# Side-chain swaps in a minibinder against a cyclic nucleotide-binding protein

The binder covered a largely hydrophobic helical surface, together with the neighbouring strands and loops, on a cyclic nucleotide-binding protein from Alphaproteobacteria. The starting design was a 63-residue minibinder with three helices.

Target sequence: MALDDDIRVLSGVSLFEGFTREQLRLLAFGAETISLGAGRKLYSEGAPADCAFIISSGEVALFHQDGERRDLISTHGPGAILGEFALIAETERLTSAVAQTDVRVIRLSRSSFRRILEEFPEIAEHLRRRIAADLEAMLARIHSVAAKLVR

Starting binder: MAQSPIEELLDYLLDKIDPDADEFLSFLESVEDGDLEEKIKKVAEFMKDFLKKIEENEEDDDD

Modelled complex:
Amino acid sequence: MALDDDIRVLSGVSLFEGFTREQLRLLAFGAETISLGAGRKLYSEGAPADCAFIISSGEVALFHQDGERRDLISTHGPGAILGEFALIAETERLTSAVAQTDVRVIRLSRSSFRRILEEFPEIAEHLRRRIAADLEAMLARIHSVAAKLVR
Amino acid sequence: MAQSPIEELLDYLLDKIDPDADEFLSFLESVEDGDLEEKIKKVAEFMKDFLKKIEENEEDDDD
């Protein structure tokens, strides 16, 4: 199995936009690959969020658990990242995540992210900047909604 | 390209709950202070509170 296949998958991930091939190689070195069969749960709503998952193959469905009901929020395929904020902060999972097909995910834990920052600070700082930009974009969207409601 | 998972969650929340401008503005004011970690925690808590509102609205019809 060639590292080149992992790098190819990572090169399609929007969070890693602008990363060089060597930066993607270093990221792949610091991450873990996990396979799940269809129907298996990747994580549960309310559980501690200590890692992000990048989908390398397959489809993952996100649900909100509403008492005994389960509402589908969205589905995501290769290139999506689940829980990127968990790389920075200790939060809870806001959704459950279930494999809709057989899936392969790349797991990047917060502890591994901190280790990468120490050993490869350019890569970790780039990711931190992208996560911050995603947060700021979300806040701007909430502000835009609030502004429309006032006037 | 496809929206991120967190953006899809926000869309889901906005579709299910009529937003309250005062609530959104109060939240935005509360998040202005703090570093990235603190802001993420506040956003996550805000979204969690929104999810609880969905649960409350959908529990009106018991057997």

All structures and effects described here came from computation, and none was measured experimentally. Each step applied several swaps to the template, the best design up to that point, and was compared with it.

## Contacts across the target's helices and strands

Step 1 introduced P5Y/A21W/I40M. Binder Pro5 had rested on target His76 and Leu82, Ala21 on Leu149, and Ile40 on Phe85, Ile88 and Ala89. Predicted binding was far weaker. No reliable pose emerged, so the new contacts could not be assessed, although the added bulk may have crowded the interface.

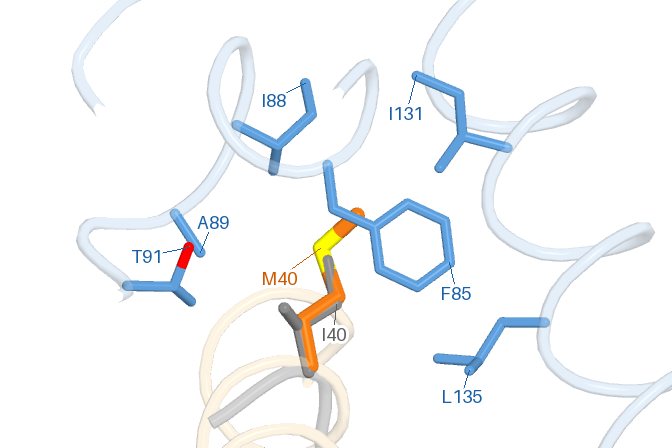
I40M near target Phe85, Ile88 and Ala89, with the old side chain in gray, the new one in orange and target residues in blue. Throughout, dashed lines are the polar contacts of just the one model drawn; some don't hold up in repeat predictions, and the text doesn't count them.

In step 2, E8A/F24M/E37Q replaced binder Glu8, which lay against target Ser74, Phe24, against Ile142, Val145 and Ala146, and Glu37, against Ala89. Expected affinity was about the same, and the template was retained. Ala8 only grazed the target, while Met24 and Gln37 kept their predecessors' partners. Flexible, nonpolar methionine apparently could stand in for the ring.

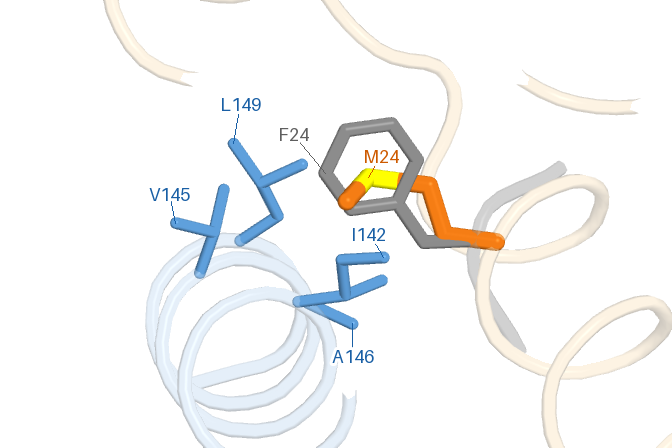
F24M beside target Ile142, Val145 and Ala146.

Step 3 tested Y12L/D20Y/A21F. Binder Tyr12 had contacted target His64, Asp71 and Ile73, hydrogen bonding to Asp71, while Asp20 skimmed Leu149 and Ala21 sat against it. The variant came out far behind in the prediction. Leu12 hardly reached Ile73, Tyr20 found no stable partner, and Phe21 stayed on Leu149. Losing the tyrosine's reach and hydroxyl was a plausible cause.

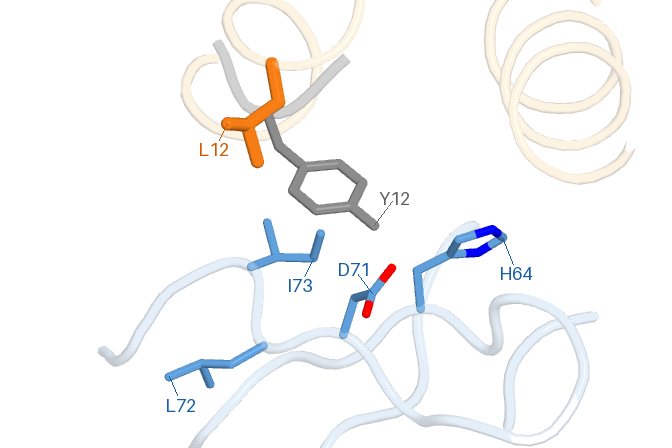
Y12L with target His64, Asp71 and Ile73.

L14F/E55Q followed in step 4. Binder Leu14 had touched target Val145, and Glu55 had lain against His64 and Asp66, close to the like charges of Glu45 and Asp66. Predicted binding was essentially unchanged, so neither swap was kept. Phe14 extended to Arg141 and Ile142, and Gln55 removed the charge opposition but left His64. Gains and losses may have cancelled.

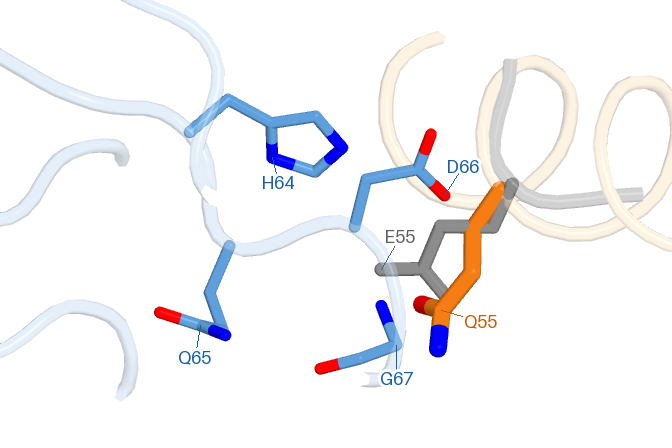
E55Q next to target His64 and Asp66.

Step 5 combined P5K/L28M/L36A. Binder Pro5 had contacted target His76 and Leu82; Leu28 had met Leu139, Ile142 and His143; and Leu36 had covered Ile88, Ala132 and Leu135. The set was expected to reduce affinity sharply. Lys5 and Met28 kept those partners, and Lys5 added a hydrogen bond to the Ile81 backbone. Ala36, however, only brushed Leu135, which probably left a hydrophobic patch unfilled.

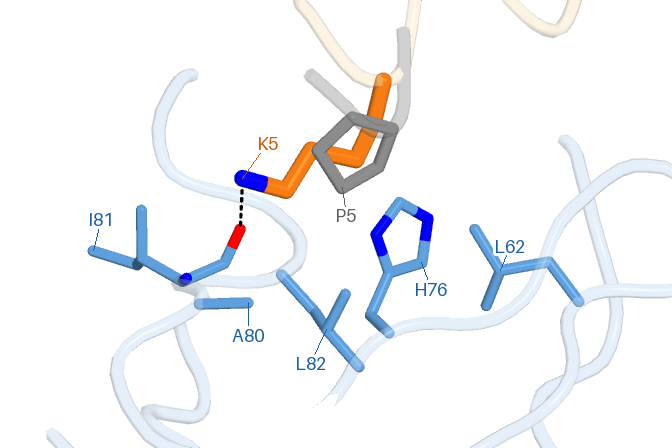
P5K near target His76, Ile81 and Leu82.

In step 6, L28I/E37D/E58A changed binder Leu28, on target Leu139, Ile142 and His143, and Glu37, on Ala89. It also replaced Glu58, which formed a salt bridge with Arg69 near the acidic Asp66 and Asp71. The variant came out level in the prediction and was not adopted. Ile28 and Asp37 preserved their contacts. Ala58 gave up the bridge, whose benefit had perhaps been offset by the nearby acids.

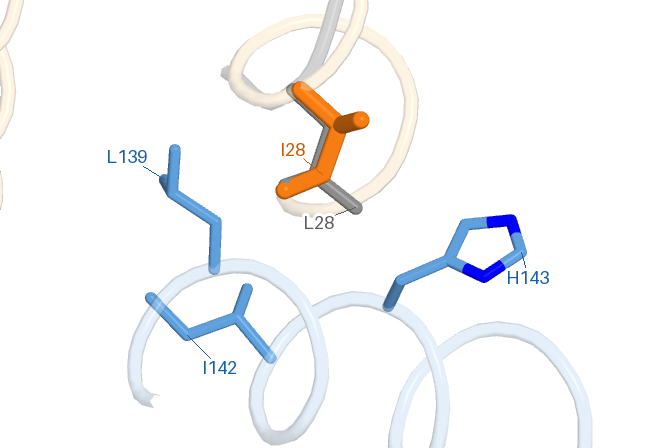
L28I against target Leu139, Ile142 and His143.

Step 7 placed tyrosines with F24Y/L36Y/E58Y. Binder Phe24 had covered target Ile142, Val145 and Ala146, Leu36 had met Ile88, Ala132 and Leu135, and Glu58 had paired with Arg69. This design was predicted to bind much worse. Tyr24 added Leu149 and Tyr58 lay on Asp66, but Tyr36 retained only Ala132. As in step 5, poorer packing at position 36 was a likely contributor.

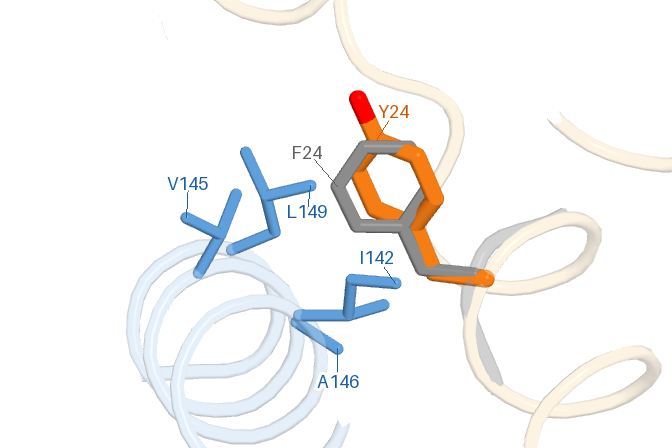
F24Y with target Ile142, Val145, Ala146 and Leu149.

## Arg141 and the surrounding surface

Step 8 made the swaps E7Y/L14E/K41H. Binder Glu7 had scarcely touched target Arg141, Leu14 had rested on Val145, and Lys41 on Ala89. Predicted binding was much weaker. Yet Tyr7 gained Ala137 and Met138, and Tyr7 and His41 hydrogen bonded to the backbones of Asp134 and Glu90, respectively. These gains did not explain the result; holding the charged Glu14 against nonpolar Val145 may have been costly.

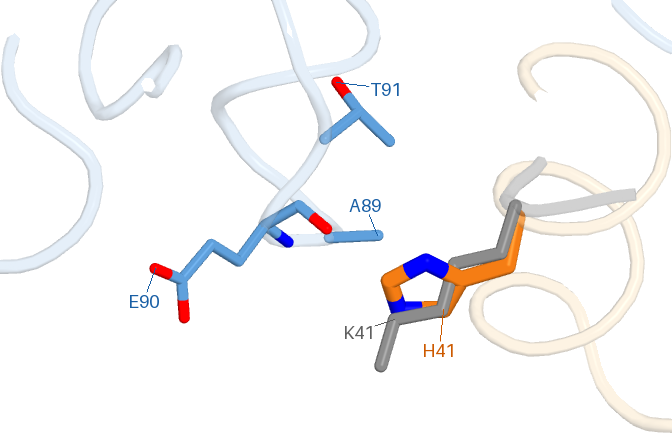
K41H beside target Ala89 and Glu90.

For step 9, the swaps were D11W/A21L/E58Y. Binder Asp11 and Glu58 had formed salt bridges with target Arg141 and Arg69, respectively, and Ala21 had touched Leu149. The prediction put the variant far behind. Trp11 spread over Arg141, Ile142 and Val145, Leu21 added Val150, and Tyr58 grazed Asp66. Since losing the Arg69 bridge had been tolerated, suspicion fell more on the missing Arg141 bridge or on bulk that displaced neighbours: binder Phe24 and Phe27 both lost packing.

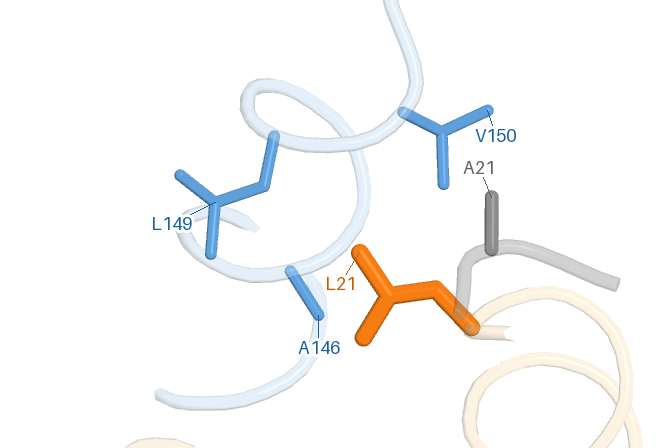
A21L near target Leu149 and Val150.

Step 10 applied F27R/I54F. Binder Phe27 had lain on target Leu139 and Ile142, whereas Ile54 had only skimmed His64 and Asp66. The pair was expected to reduce affinity greatly. Arg27 held no lasting contact, Phe54 hardly met Asp66, and binder Phe24 slipped off Ile142 and Val145. A charged side chain probably suited this hydrophobic stretch poorly.

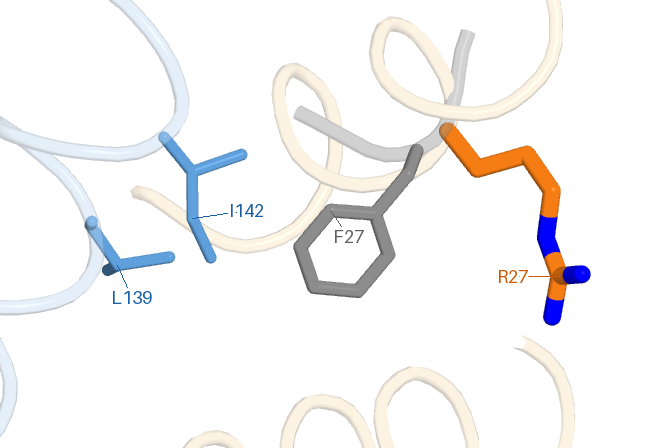
F27R with target Leu139 and Ile142.

D20E/F27Y/E37Q made up step 11. Binder Asp20 had brushed target Leu149, Phe27 had covered Leu139 and Ile142, and Glu37 had touched Ala89. The design was predicted to bind far worse. It could not be placed reliably on the target, so contacts offered no explanation. Gln37 had been tolerated in step 2, pointing toward Glu20 or, more plausibly, a Tyr27 hydroxyl in nonpolar surroundings.

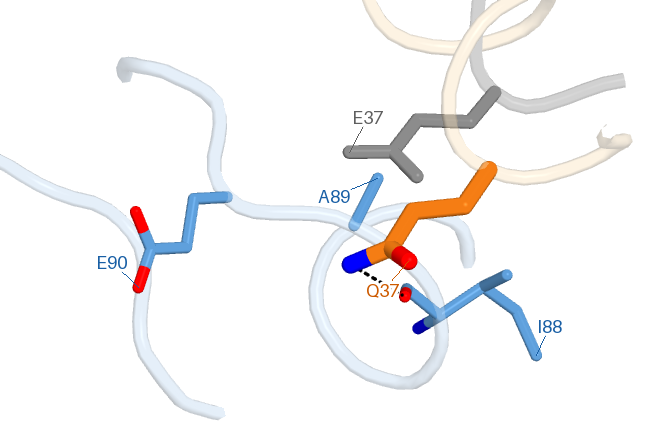
E37Q beside target Ile88, Ala89 and Glu90.

Step 12 examined Y12E/K39N. Binder Tyr12 had spanned target His64, Asp71 and Ile73, and Lys39 had lain along Leu135 while forming a salt bridge with Glu136. Predicted binding was again far weaker. Glu12 kept only Ile73, and the short Asn39 lost the bridge and nearly all contact with Leu135. Either loss could have mattered, and an acid was a poor substitute for a hydrogen-bond donor to Asp71.

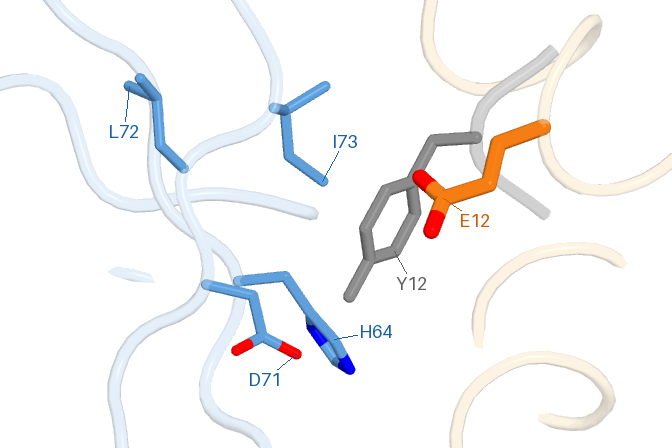
Y12E near target His64, Asp71 and Ile73.

## The binder's third helix and the target's 89–95 loop

In step 13, K39R/I40V/E55D altered binder Lys39, on target Leu135 and Glu136; Ile40, on Phe85, Ile88 and Ala89; and Glu55, on His64 and Asp66. Little change in affinity was expected, and the template stayed. Arg39 preserved both packing and salt bridge, Val40 lost Ile88, and Asp55 hydrogen bonded to His64 while remaining near Asp66. These conservative swaps seemed to maintain the essential chemistry.

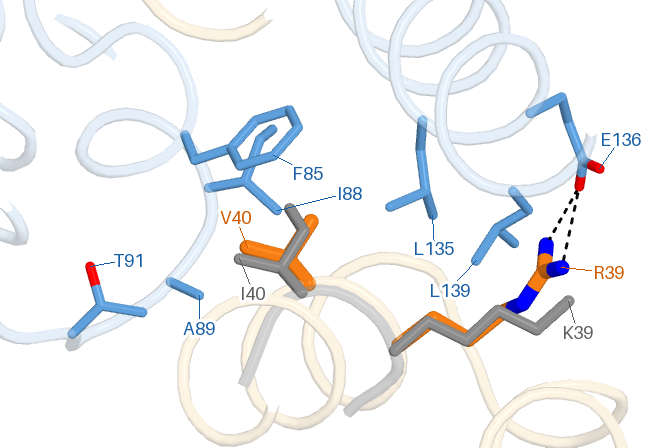
I40V and K39R with target Phe85, Ile88, Ala89, Leu135 and Glu136.

Step 14 introduced E7Q/V43L. Binder Glu7 had made only marginal contact with target Arg141, and Val43 had rested on Leu135 and Met138. The pair was expected to enhance affinity, and this design became the template. Gln7 lay against Met138 and hydrogen bonded to Arg141, while Leu43 kept the valine's partners. Binder Ile6 also gained Phe85, and Leu10 gained Met138. Fuller hydrophobic packing, the new hydrogen bonding or both may have helped.

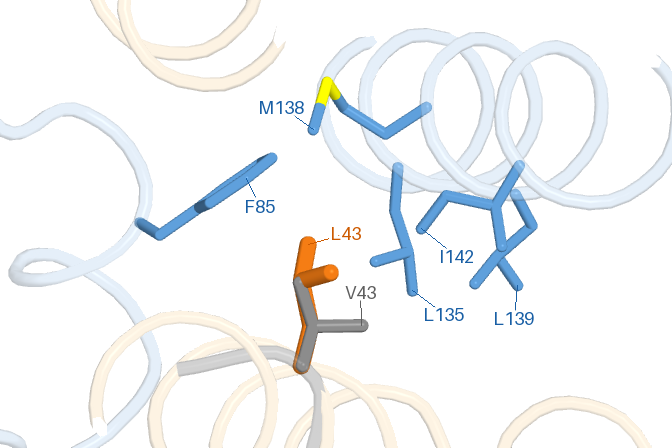
V43L among target Phe85, Leu135 and Met138.

Step 15 added L14F/A21G/A44M to that template. Binder Leu14 had contacted target Val145, Ala21 had met Leu149, and Ala44 had touched Thr91. Predicted binding was neither stronger nor weaker to any clear degree, and the swaps were dropped. Phe14 gained Ile142 and Met44 gained Leu94, but Gly21 made only glancing contacts and binder Ile6 left Phe85. The changes may have balanced out.

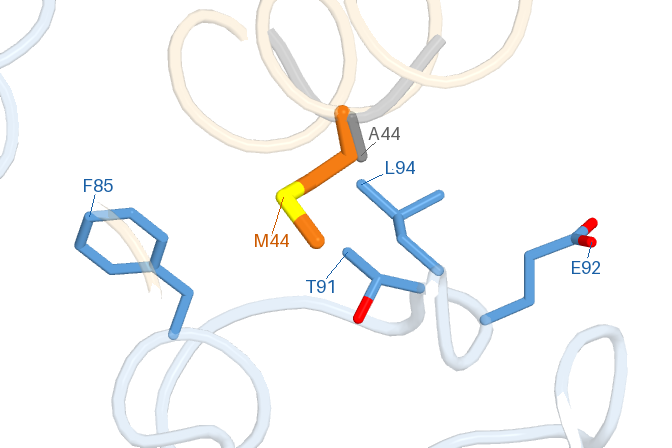
A44M near target Thr91 and Leu94.

Step 16 tested D11E/A44N/M47Q. Binder Asp11 had paired with target Arg141, Ala44 had touched Thr91, and Met47 had bridged Leu94 and Met138. The variant came out ahead in the prediction and was carried forward as the template. Glu11 kept the salt bridge, and Asn44 stayed on Thr91 while hydrogen bonding to the Glu92 backbone. Gln47 retained only Leu94, and Gln7 lost its packing and hydrogen bonds. An amide meeting exposed loop backbone was a plausible source of the gain, though no swap was tested alone.

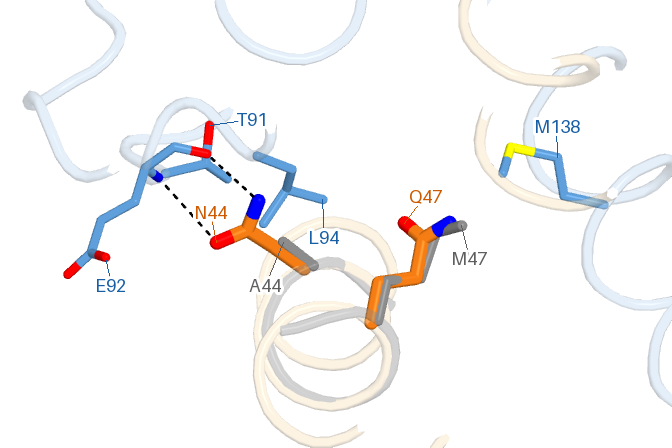
A44N and M47Q with target Thr91, Glu92, Leu94 and Met138.

## The binder's first helix and its neighbours

In step 17, P5D/L14F/A21P replaced binder Pro5, on target His76 and Leu82, Leu14, now on Arg141 and Val145, and Ala21, on Leu149. The design was predicted to bind worse. Asp5 left His76 but hydrogen bonded to the Gly83 backbone, Phe14 added Ile142, and Pro21 added Ala146 and Val150. Phe14 had been tolerated twice, so a charge beside Leu82 or a rigid proline in the second helix seemed the likelier cause.

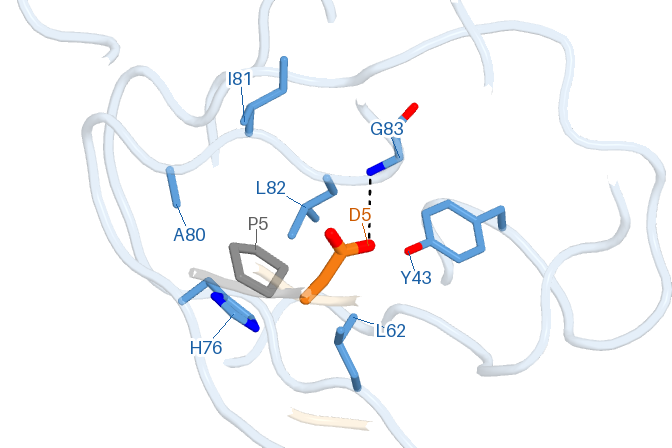
P5D beside target His76, Leu82 and Gly83.

Step 18 shortened two side chains with L14A/I40A. Binder Leu14 had contacted target Arg141 and Val145, and Ile40 had covered Phe85, Ile88 and Ala89. Predicted binding was much weaker. Ala14 had no consistent partner, and Ala40 kept Phe85 and Ile88 but lost Ala89. Both swaps removed nonpolar bulk, which probably left the interface underpacked.

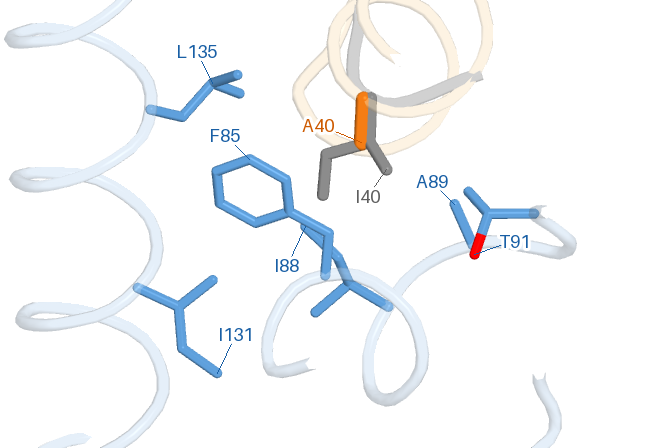
I40A near target Phe85, Ile88 and Ala89.

Q3Y/Y12L was tested in step 19. Binder Gln3 had grazed target His76, and Tyr12 had lain across His64, Asp71 and Ile73 with its hydrogen bond to Asp71. The prediction placed this variant far behind. Tyr3 met His76 and hydrogen bonded to Ser74, but binder Pro5 lost His76 and Leu82, and Leu12 only skimmed Asp71 and Ile73. Every replacement of Tyr12 had accompanied a large predicted loss, suggesting that it anchored the binder to the strands.

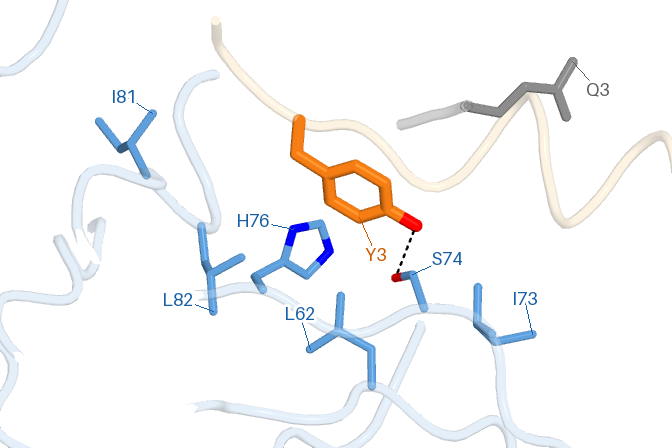
Q3Y near target Ser74 and His76, with the old binder laid onto the new pose.

## What the target's surface favored

The best design overall came from step 16 and carried E7Q/D11E/V43L/A44N/M47Q. It was predicted to bind far better than the starting design, with a confidently modelled interface.

Final binder: MAQSPIQELLEYLLDKIDPDADEFLSFLESVEDGDLEEKIKKLNEFQKDFLKKIEENEEDDDD

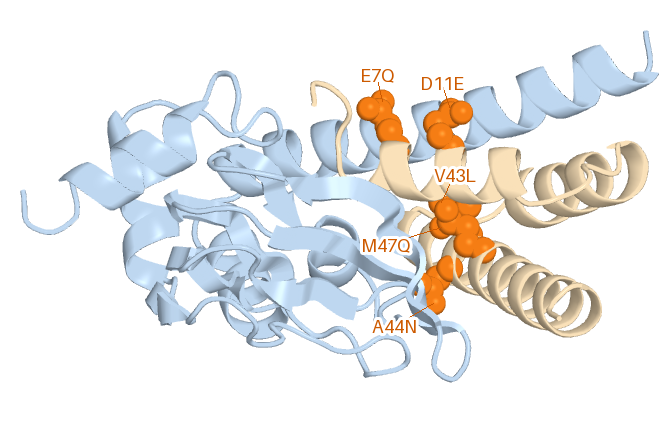
The whole final complex, with the target in pale blue, the binder in pale orange and side chains that differ from the start as orange spheres.

Because swaps always came in groups, preferences at single positions were inferences. The predictions favored nonpolar side chains against the target's helices: leucine or phenylalanine at binder position 14, phenylalanine or methionine at 24, phenylalanine at 27, leucine or isoleucine at 28, leucine at 36 and 43, and isoleucine or valine at 40. Together these covered target Phe85, Ile88 and the face running from Leu135 to Ala146.

Around that core, the predictions favored tyrosine at binder position 12 for target Asp71, an acid at 11 for Arg141, and a long basic residue at 39 for Glu136. Asparagine at 44, reaching the Glu92 backbone, belonged to the best combination, as did glutamine at 7 and 47. Binder positions 8, 37, 55 and 58 tolerated some change.

The predictions disfavored designs that cut binder positions 14, 36 or 40 down to alanine, put charges or hydroxyls into the hydrophobic core, enlarged Ala21, or replaced Pro5 or Tyr12. Extra contacts alone were a poor guide, since added aromatic rings often touched more of the target in designs predicted to bind worse.